Designing a minibinder against RsmD

An arginine on the bacterial 16S rRNA methyltransferase RsmD sat where two kinds of chemistry met. In the starting model of a 70-residue minibinder, this target residue paired with binder aspartates while also lying against a binder phenylalanine. Every structure and binding outcome here was predicted, and nothing was measured.

The target sequence: MIRLIGGDYKNHDIKTEHLLGKNTRPSSAIIRKSLFDLLGKIEGKRCLDLFAGSGVLGIEALSRKAKFVFFIDKDKSAIMQIKKNLNEMNFGNKSEVHNTDYRMALRALSKRNELFDIVFLDPPYRLTEAFDVINHIAGAGIMKKESVGVLLSNAKKHFGFENVEIIKDKLFTQTRITIFKGV

The starting binder: MDEEDVLDVMFDIKAEVRQNPEDPAGALTDETKERFVEVKNSGDEEFARMQVENVREDYGSDFIREVEAR

Predicted starting complex, target first:
């Protein structure tokens, strides 16, 4: 169970049984609180949760009145649980869930000219090339100039972000939060 | 159909069903129905089969039969 920390569903628990024995772990409540404090207003925003996992980042955005959230994950069990949680919270009309790899999702979204105000990037920690994820985002054309991307990465790995403007960069013991301007 | 085309059909289905969720098969345009049948007929491609199964889980077997009947 993961507890939502703000918005209309503050203190609601979402189910995460699909994560037992998986290589992915949801962001801690401390990290999520800091992330959303740094982002500010979510209301009315179109968001993309590109490595959804538990879906907690996208669901938190919906609780804070995001207009619409796309959820992407290649793991079918994660996708099934995200759909169940969204339906139980009556978020079906404000969400779209796709079972696919992030590269394929970005190409499909680009072909469809989909634009997002906020992009959440919480790739598995074993994915050591967060720079490659940002490069794929930069090539996809799915962000506006005023959009923001939020990268959660391993605190022990340092990345150069030459092709993006960093707005905020906050380091915790295990996790780094990087907020960058739309590309 | 390559995997990008398959995925594009899945995006169209979800967008169109959202406009009339009480009648998912009826919500689809004729073009989207034809392309979904194309996805289903792509044979043994693992990605296409996975996406068809996702549609069955989302909308039920009746959805697939209704789309194919058109």
């Amino acid at each position: 169970m993961i507890r939502l920390i703000g918005g209309d569903y503050k203190n609601h628990d979402i189910k995460t049984e699909h994560l037992l024995g998986k290589n992915t772990r949801p962001s801690s409540a401390i990290i999520r609180k800091s992330l959303f404090d740094l982002l500010g207003k979510i209301e009315g925003k179109r968001c993309l949760d590109l490595f959804a996992g538990s879906g907690v980042l996208g669901i938190e955005a919906l609780s804070r009145k995001a207009k619409f959230v796309f959820f992407i994950d290649k793991d079918k069990s994660a996708i099934m649980q995200i759909k169940k949680n969204l339906n139980e919270m009556n978020f079906g009309n404000k969400s779209e869930v796709h079972n696919t790899d992030y590269r394929m999702a970005l190409r499909a979204l680009s072909k469809r000219n989909e634009l997002f105000d906020i992009v959440f990037l919480d790739p598995p920690y074993r994915l050591t090339e967060a720079f490659d994820v940002i490069n794929h985002i930069a090539g996809a054309g799915i962000m506006k100039k005023e959009s923001v991307g939020v990268l959660l990465s391993n605190a022990k790995k340092h990345f150069g972000f030459e092709n993006v403007e960093i707005i905020k960069d906050k380091l915790f013991t295990q996790t780094r939060i990087t907020i960058f301007k739309g590309v | 159909m390559d995997e990008e085309d398959v995925l594009d059909v899945m995006f169209d289905i979800k967008a169109e069903v959202r406009q009339n969720p009480e009648d998912p098969a009826g919500a689809l345009t004729d073009e989207t129905k034809e392309r979904f049948v194309e996805v289903k007929n792509s044979g043994d491609e693992e990605f296409a089969r996975m996406q068809v199964e996702n549609v069955r889980e989302d909308y039920g077997s009746d959805f697939i039969r209704e789309v194919e009947a058109r």

The binder's first and third helices lay across the target's strands and helices, with that arginine, Arg112, beside the first. A script made each variant by mutating the best binder so far, the incumbent.

The first variant changed aspartate 8 to asparagine, at a first-helix position that formed a salt bridge with the target's Arg112. Predicted binding was weaker. Asn8 still rested against the arginine, but a neutral amide cannot form a salt bridge, which probably explained the drop.

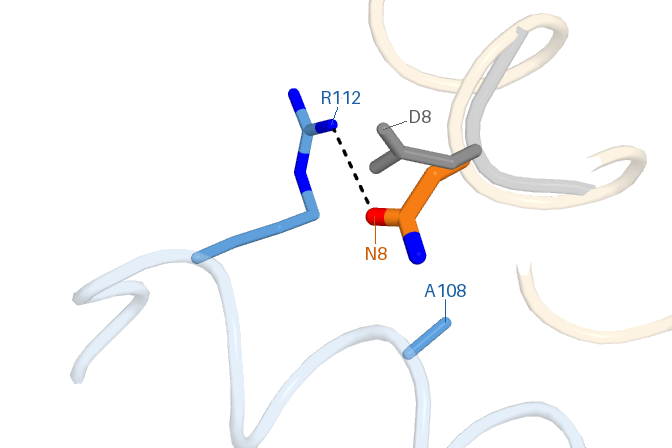
Aspartate 8 to asparagine, with the old side chain in gray, the new one in orange and the target's Ala108 and Arg112 in blue. The close-ups each come from a single predicted structure, whose polar contacts are dashed; a bond that most other predictions lack is treated as absent in the text.

Next came aspartate 5 to asparagine with phenylalanine 11 to tyrosine, both in the first helix. Asp5 had paired with the target's Lys111, and Phe11 had nestled among its Phe70, His98, Ala108, Leu109 and Arg112. The variant scored far below the incumbent. It had no reliable placement on the target, and this pair alone could not show which mutation was responsible.

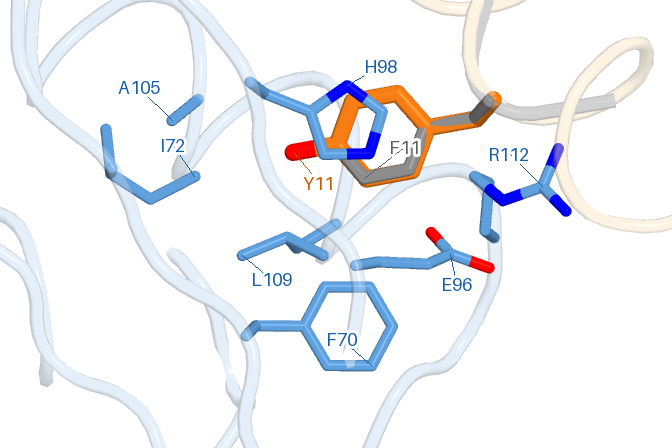
Phenylalanine 11 to tyrosine, with target residues including Phe70, His98, Leu109 and Arg112.

Phenylalanine 11 to methionine, in that same pocket, was combined with glutamine 51 to glutamate, where the third helix hydrogen-bonded to the backbone of the target's Asn99. Together they were expected to reduce affinity. Met11 kept most of the pocket but missed Phe70, and Glu51 only grazed Asn99. The binder's Phe47 and Asn54 also lost their respective holds on the target's Met104 and Asn99. Either mutation could have been at fault.

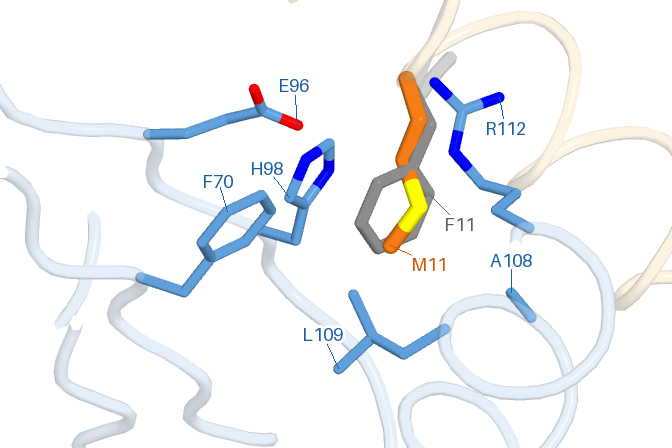
Phenylalanine 11 to methionine, near the target's Phe70, His98, Ala108 and Leu109.

Glutamine 51 to arginine altered the partner of that Asn99 backbone on its own. It scored below the incumbent. Arg51 kept the hydrogen bond, but the first helix lost packing against the target's Ala108, Phe70 and Asn93, so the longer, charged side chain may have nudged the whole binder.

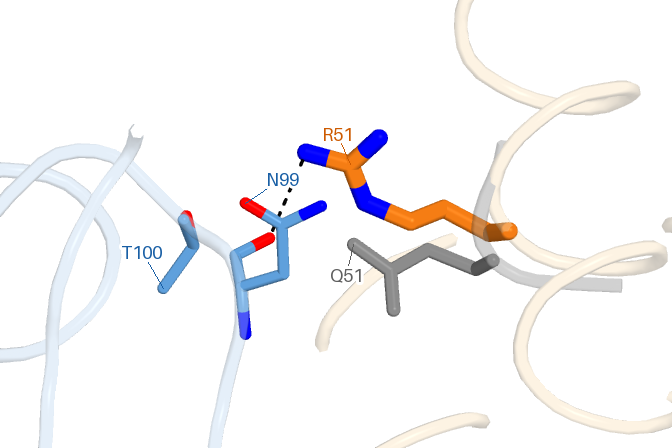
Glutamine 51 to arginine, beside the target's Asn99 and Thr100.

Phenylalanine 11 to tyrosine then appeared alone, in the pocket lined by the target's Phe70 and Leu109. Predicted binding was far weaker, and no dependable bound arrangement emerged. One added hydroxyl was therefore enough to upset the model, perhaps because the pocket offered it neither room nor a hydrogen-bonding partner.

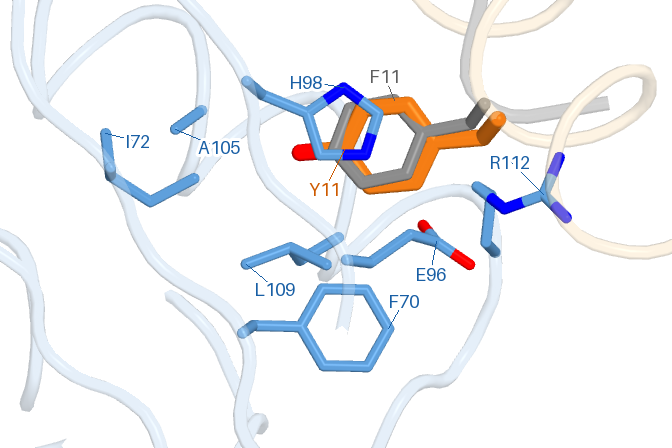
Phenylalanine 11 to tyrosine, among the target's Phe70, Ile72, His98, Ala105 and Leu109.

Another variant changed glutamine 51 to leucine, replacing the amide that bonded to the target's Asn99 backbone. This was expected to reduce affinity greatly. Leu51 made no lasting contact, and the binder's Phe47 and Asn54 let go of their partners, although its Glu53 gained a salt bridge to the target's Lys76. A hydrocarbon side chain cannot donate the hydrogen bond that seemed to help seat this helix.

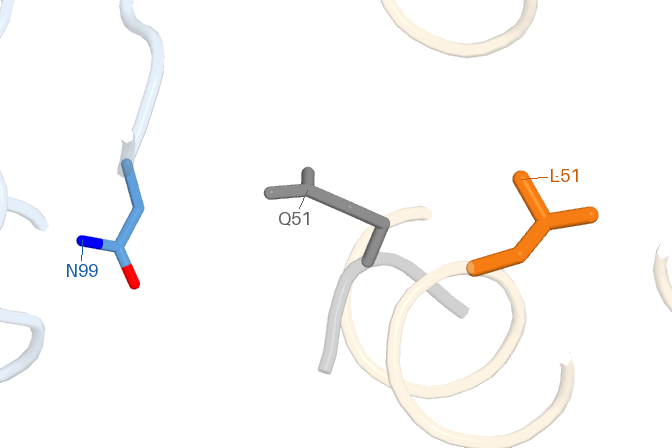
Glutamine 51 to leucine, with the target's Asn99.

At the start of the first helix, glutamate 3 to isoleucine changed a residue lying against the target's Met104. The variant scored below the incumbent. Ile3 touched the same methionine, and the contacts offered no clear explanation.

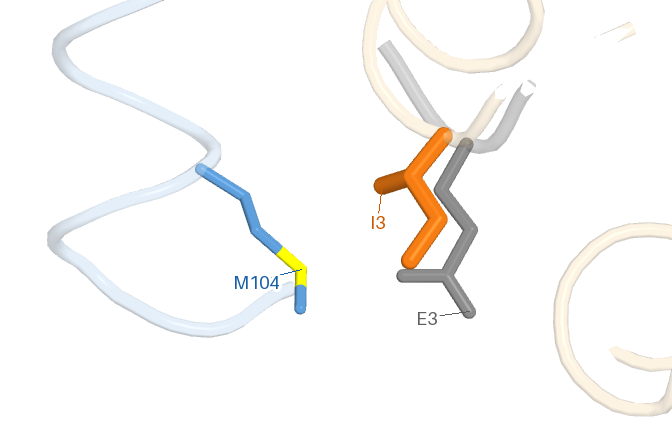
Glutamate 3 to isoleucine, beside the target's Met104.

Phenylalanine 11 to asparagine came with glutamate 57 to glutamine, changing both the pocket residue and a third-helix salt bridge to the target's Lys76. Predicted binding was much weaker, with no trustworthy pose. A small polar amide was probably a poor substitute for the ring, though the lost charge may also have mattered.

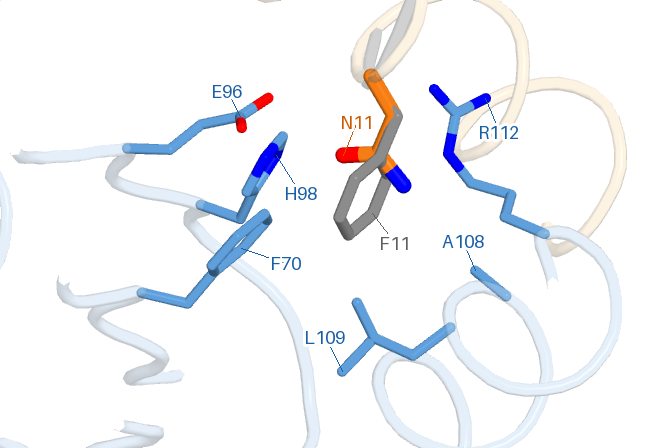
Phenylalanine 11 to asparagine, laid onto the incumbent's pose near the target's Phe70, His98 and Leu109.

Farther along the first helix, arginine 18 to threonine replaced a residue that paired with the target's Glu96 and leaned on its Phe68 and Asn93. The variant scored far below the incumbent and could not be placed with confidence. Short and neutral, threonine presumably supplied neither the reach nor the charge suited to Glu96.

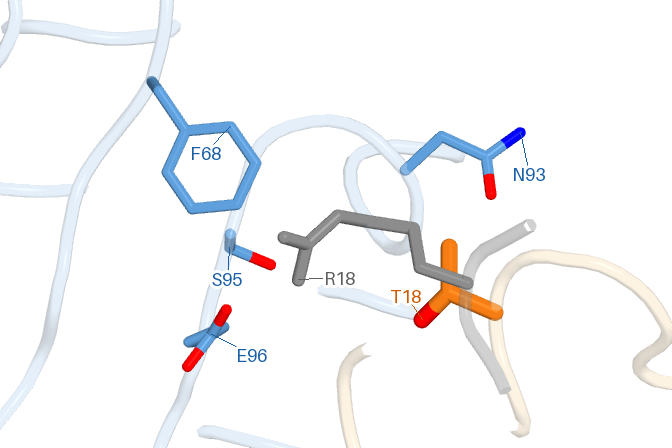
Arginine 18 to threonine, with the target's Phe68, Asn93, Ser95 and Glu96.

Phenylalanine 11 to glutamate returned to the ring held among the target's Phe70, His98 and Leu109. The mutation was expected to reduce affinity sharply. No convincing complex formed, consistent with the cost of burying a charge among largely nonpolar neighbors.

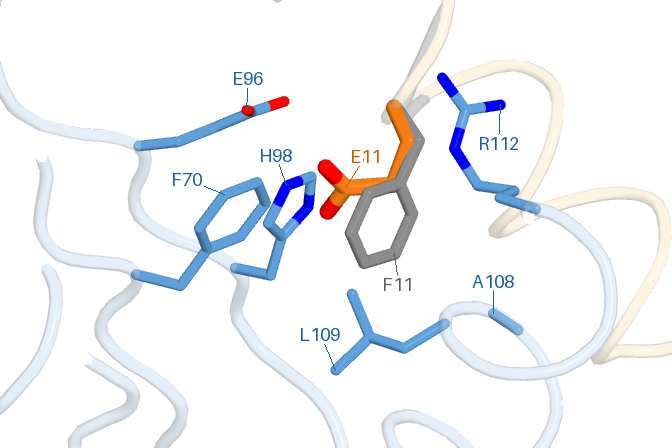
Phenylalanine 11 to glutamate, overlaid on the incumbent's pose near the target's Phe70, His98, Leu109 and Arg112.

Glutamine 51 to asparagine and asparagine 54 to glutamine swapped two third-helix amides, both hydrogen-bonded to the target's Asn99. Predicted binding was weaker. Asn51 had no stable contact, and Gln54 merely brushed the target's Lys83 and Asn99. Since the chemical groups were unchanged, side-chain length apparently mattered at one or both positions.

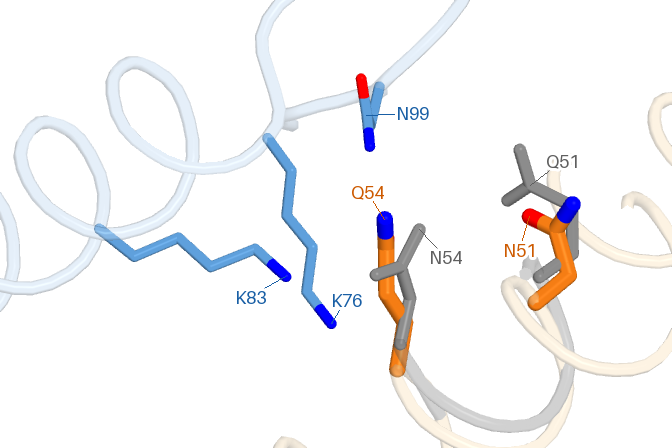
Glutamine 51 to asparagine and asparagine 54 to glutamine, with the target's Lys76, Lys83 and Asn99.

Aspartate 2 to threonine, in the opening loop, accompanied valine 9 to threonine, in the first helix. Neither old residue had touched the target consistently. The variant scored above the incumbent and replaced it, carrying both mutations forward. Neither threonine made steady contact, but the binder's Glu4 gained a salt bridge to the target's Lys111, and its Asp8 a backbone hydrogen bond with Arg112. Meanwhile, some packing was lost and the binder's Arg35 approached the like-charged Arg112. The benefit seemed indirect and could not be assigned to either mutation.

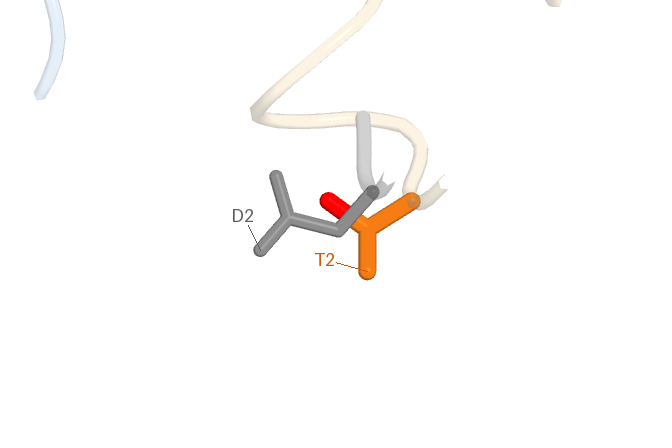
Aspartate 2 to threonine, with no target residue close enough to draw.

On this new background came aspartate 8 to asparagine again. Asp8 now paired with both Lys111 and Arg112 of the target, besides making that backbone bond. Predicted binding was far weaker. Asn8 only skimmed those residues and Ala108, and the third helix lost contacts too. The charge may have mattered more now that it served both basic neighbors.

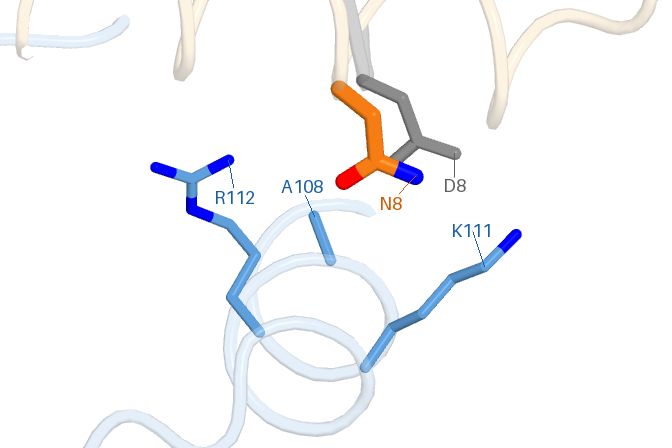
Aspartate 8 to asparagine, facing the target's Ala108, Lys111 and Arg112.

Phenylalanine 11 to histidine and phenylalanine 47 to tryptophan changed the pocket ring and a third-helix ring resting on the target's Met104. The pair scored far below the incumbent, leaving the binder's position uncertain. Histidine's polarity was a plausible cause, but so was tryptophan's bulk.

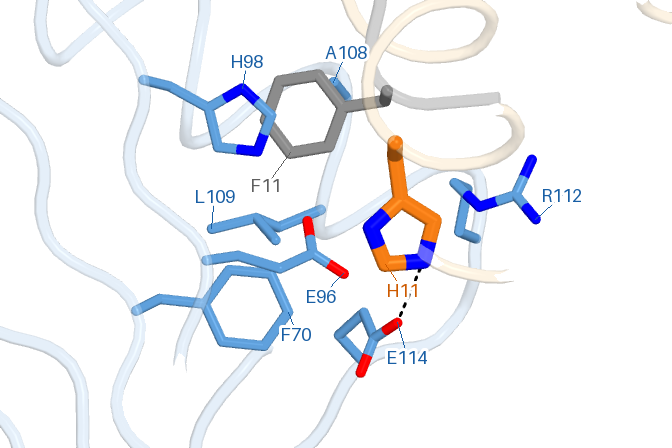
Phenylalanine 11 to histidine, with target residues including Phe70, His98, Leu109 and Arg112.

Glutamate 4 to aspartate shortened the first-helix acid that paired with the target's Lys111. The mutation was expected to enhance affinity, and this variant became the incumbent. Asp4 paired with the target's Arg107 instead, and the binder's Leu7 regained contact with the target's Ala108. The binder's Asp8 lost its bonds to Arg112 but kept Lys111, while its Arg35 no longer sat close to Arg112. The shorter acid may have let the helix settle with better packing and less repulsion.

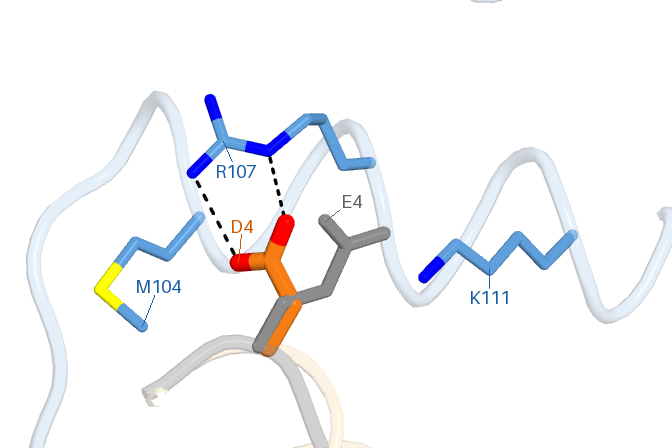
Glutamate 4 to aspartate, near the target's Met104, Arg107 and Lys111.

Leucine 7 to glutamate changed a side chain tucked against the target's Thr100, Met104 and Ala108. Predicted binding was much weaker. Glu7 kept the first two neighbors but lost Ala108, and new contacts with the target's Arg107 elsewhere did not compensate. This mostly nonpolar patch probably accommodated a carboxylate poorly.

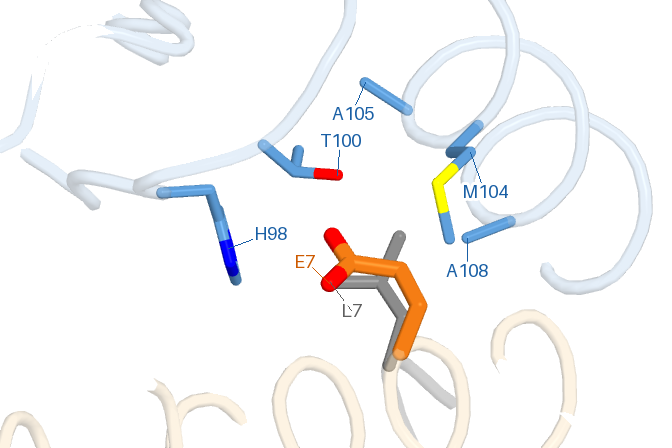
Leucine 7 to glutamate, with target residues including Thr100, Met104 and Ala108.

Glutamate 3 to tyrosine replaced a residue that by now only grazed the target's Met104. It scored below the incumbent, even though Tyr3 packed against the methionine. As with isoleucine, the contacts did not explain the loss, though both mutations removed a negative charge near a positively charged target helix.

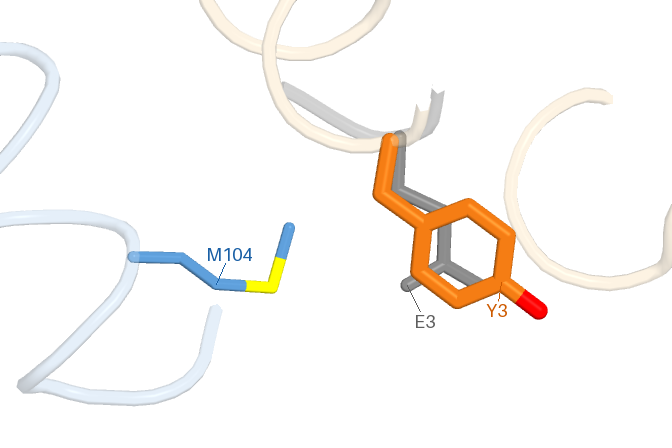
Glutamate 3 to tyrosine, beside the target's Met104.

Leucine 7 to phenylalanine was joined by aspartate 8 to leucine. Leu7 had covered the target's Thr100, Met104 and Ala108, and Asp8 had paired with its Lys111. The combination was expected to reduce affinity. Phe7 additionally reached the target's His98, and Leu8 lay against its Ala108 and Arg112, but the salt bridge was gone and the binder's Arg35 again approached Arg112. Extra packing apparently did not offset the poorer charge pairing, though the two mutations were not separated.

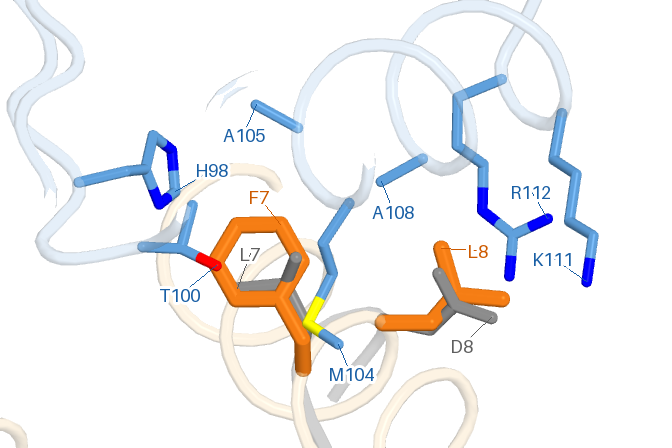
Leucine 7 to phenylalanine and aspartate 8 to leucine, near the target's His98, Met104, Ala108, Lys111 and Arg112.

The best design overall carried aspartate 2 to threonine, glutamate 4 to aspartate and valine 9 to threonine. It scored far above the starting binder, and its interface was predicted with confidence.

The final sequence: MTEDDVLDTMFDIKAEVRQNPEDPAGALTDETKERFVEVKNSGDEEFARMQVENVREDYGSDFIREVEAR

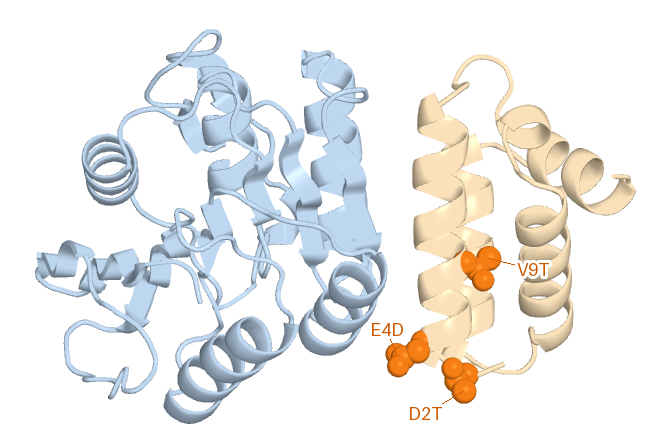
The whole final complex, with the target in pale blue, the binder in pale orange and side chains that differ from the start as orange spheres.

Against this target, the predictions favored a nonpolar center on the binder's first helix, with Leu7 on the target's Met104 and Ala108, and Phe11 in the pocket around its Phe70, His98 and Leu109. Every variant that replaced Phe11 fared worse. Around that center they favored complementary charges: the binder's Asp4, Asp8 and Asp12 faced the target's Arg107, Lys111 and Arg112, and its long Arg18 reached the target's Glu96.

On the third helix, the models preferred the amides Gln51 and Asn54, at their original lengths, for hydrogen bonding to the target's Asn99. The binder's Phe47 covered the target's Met104, and its Glu57 and Asp58 paired with the target's Lys76 and Lys83, although these, like Asp12, were never tested alone. The predictions argued against polar groups at position 11, an acid at 7, a short neutral residue at 18, leucine at 51, and trading the acids at 3 and 8 for more packing.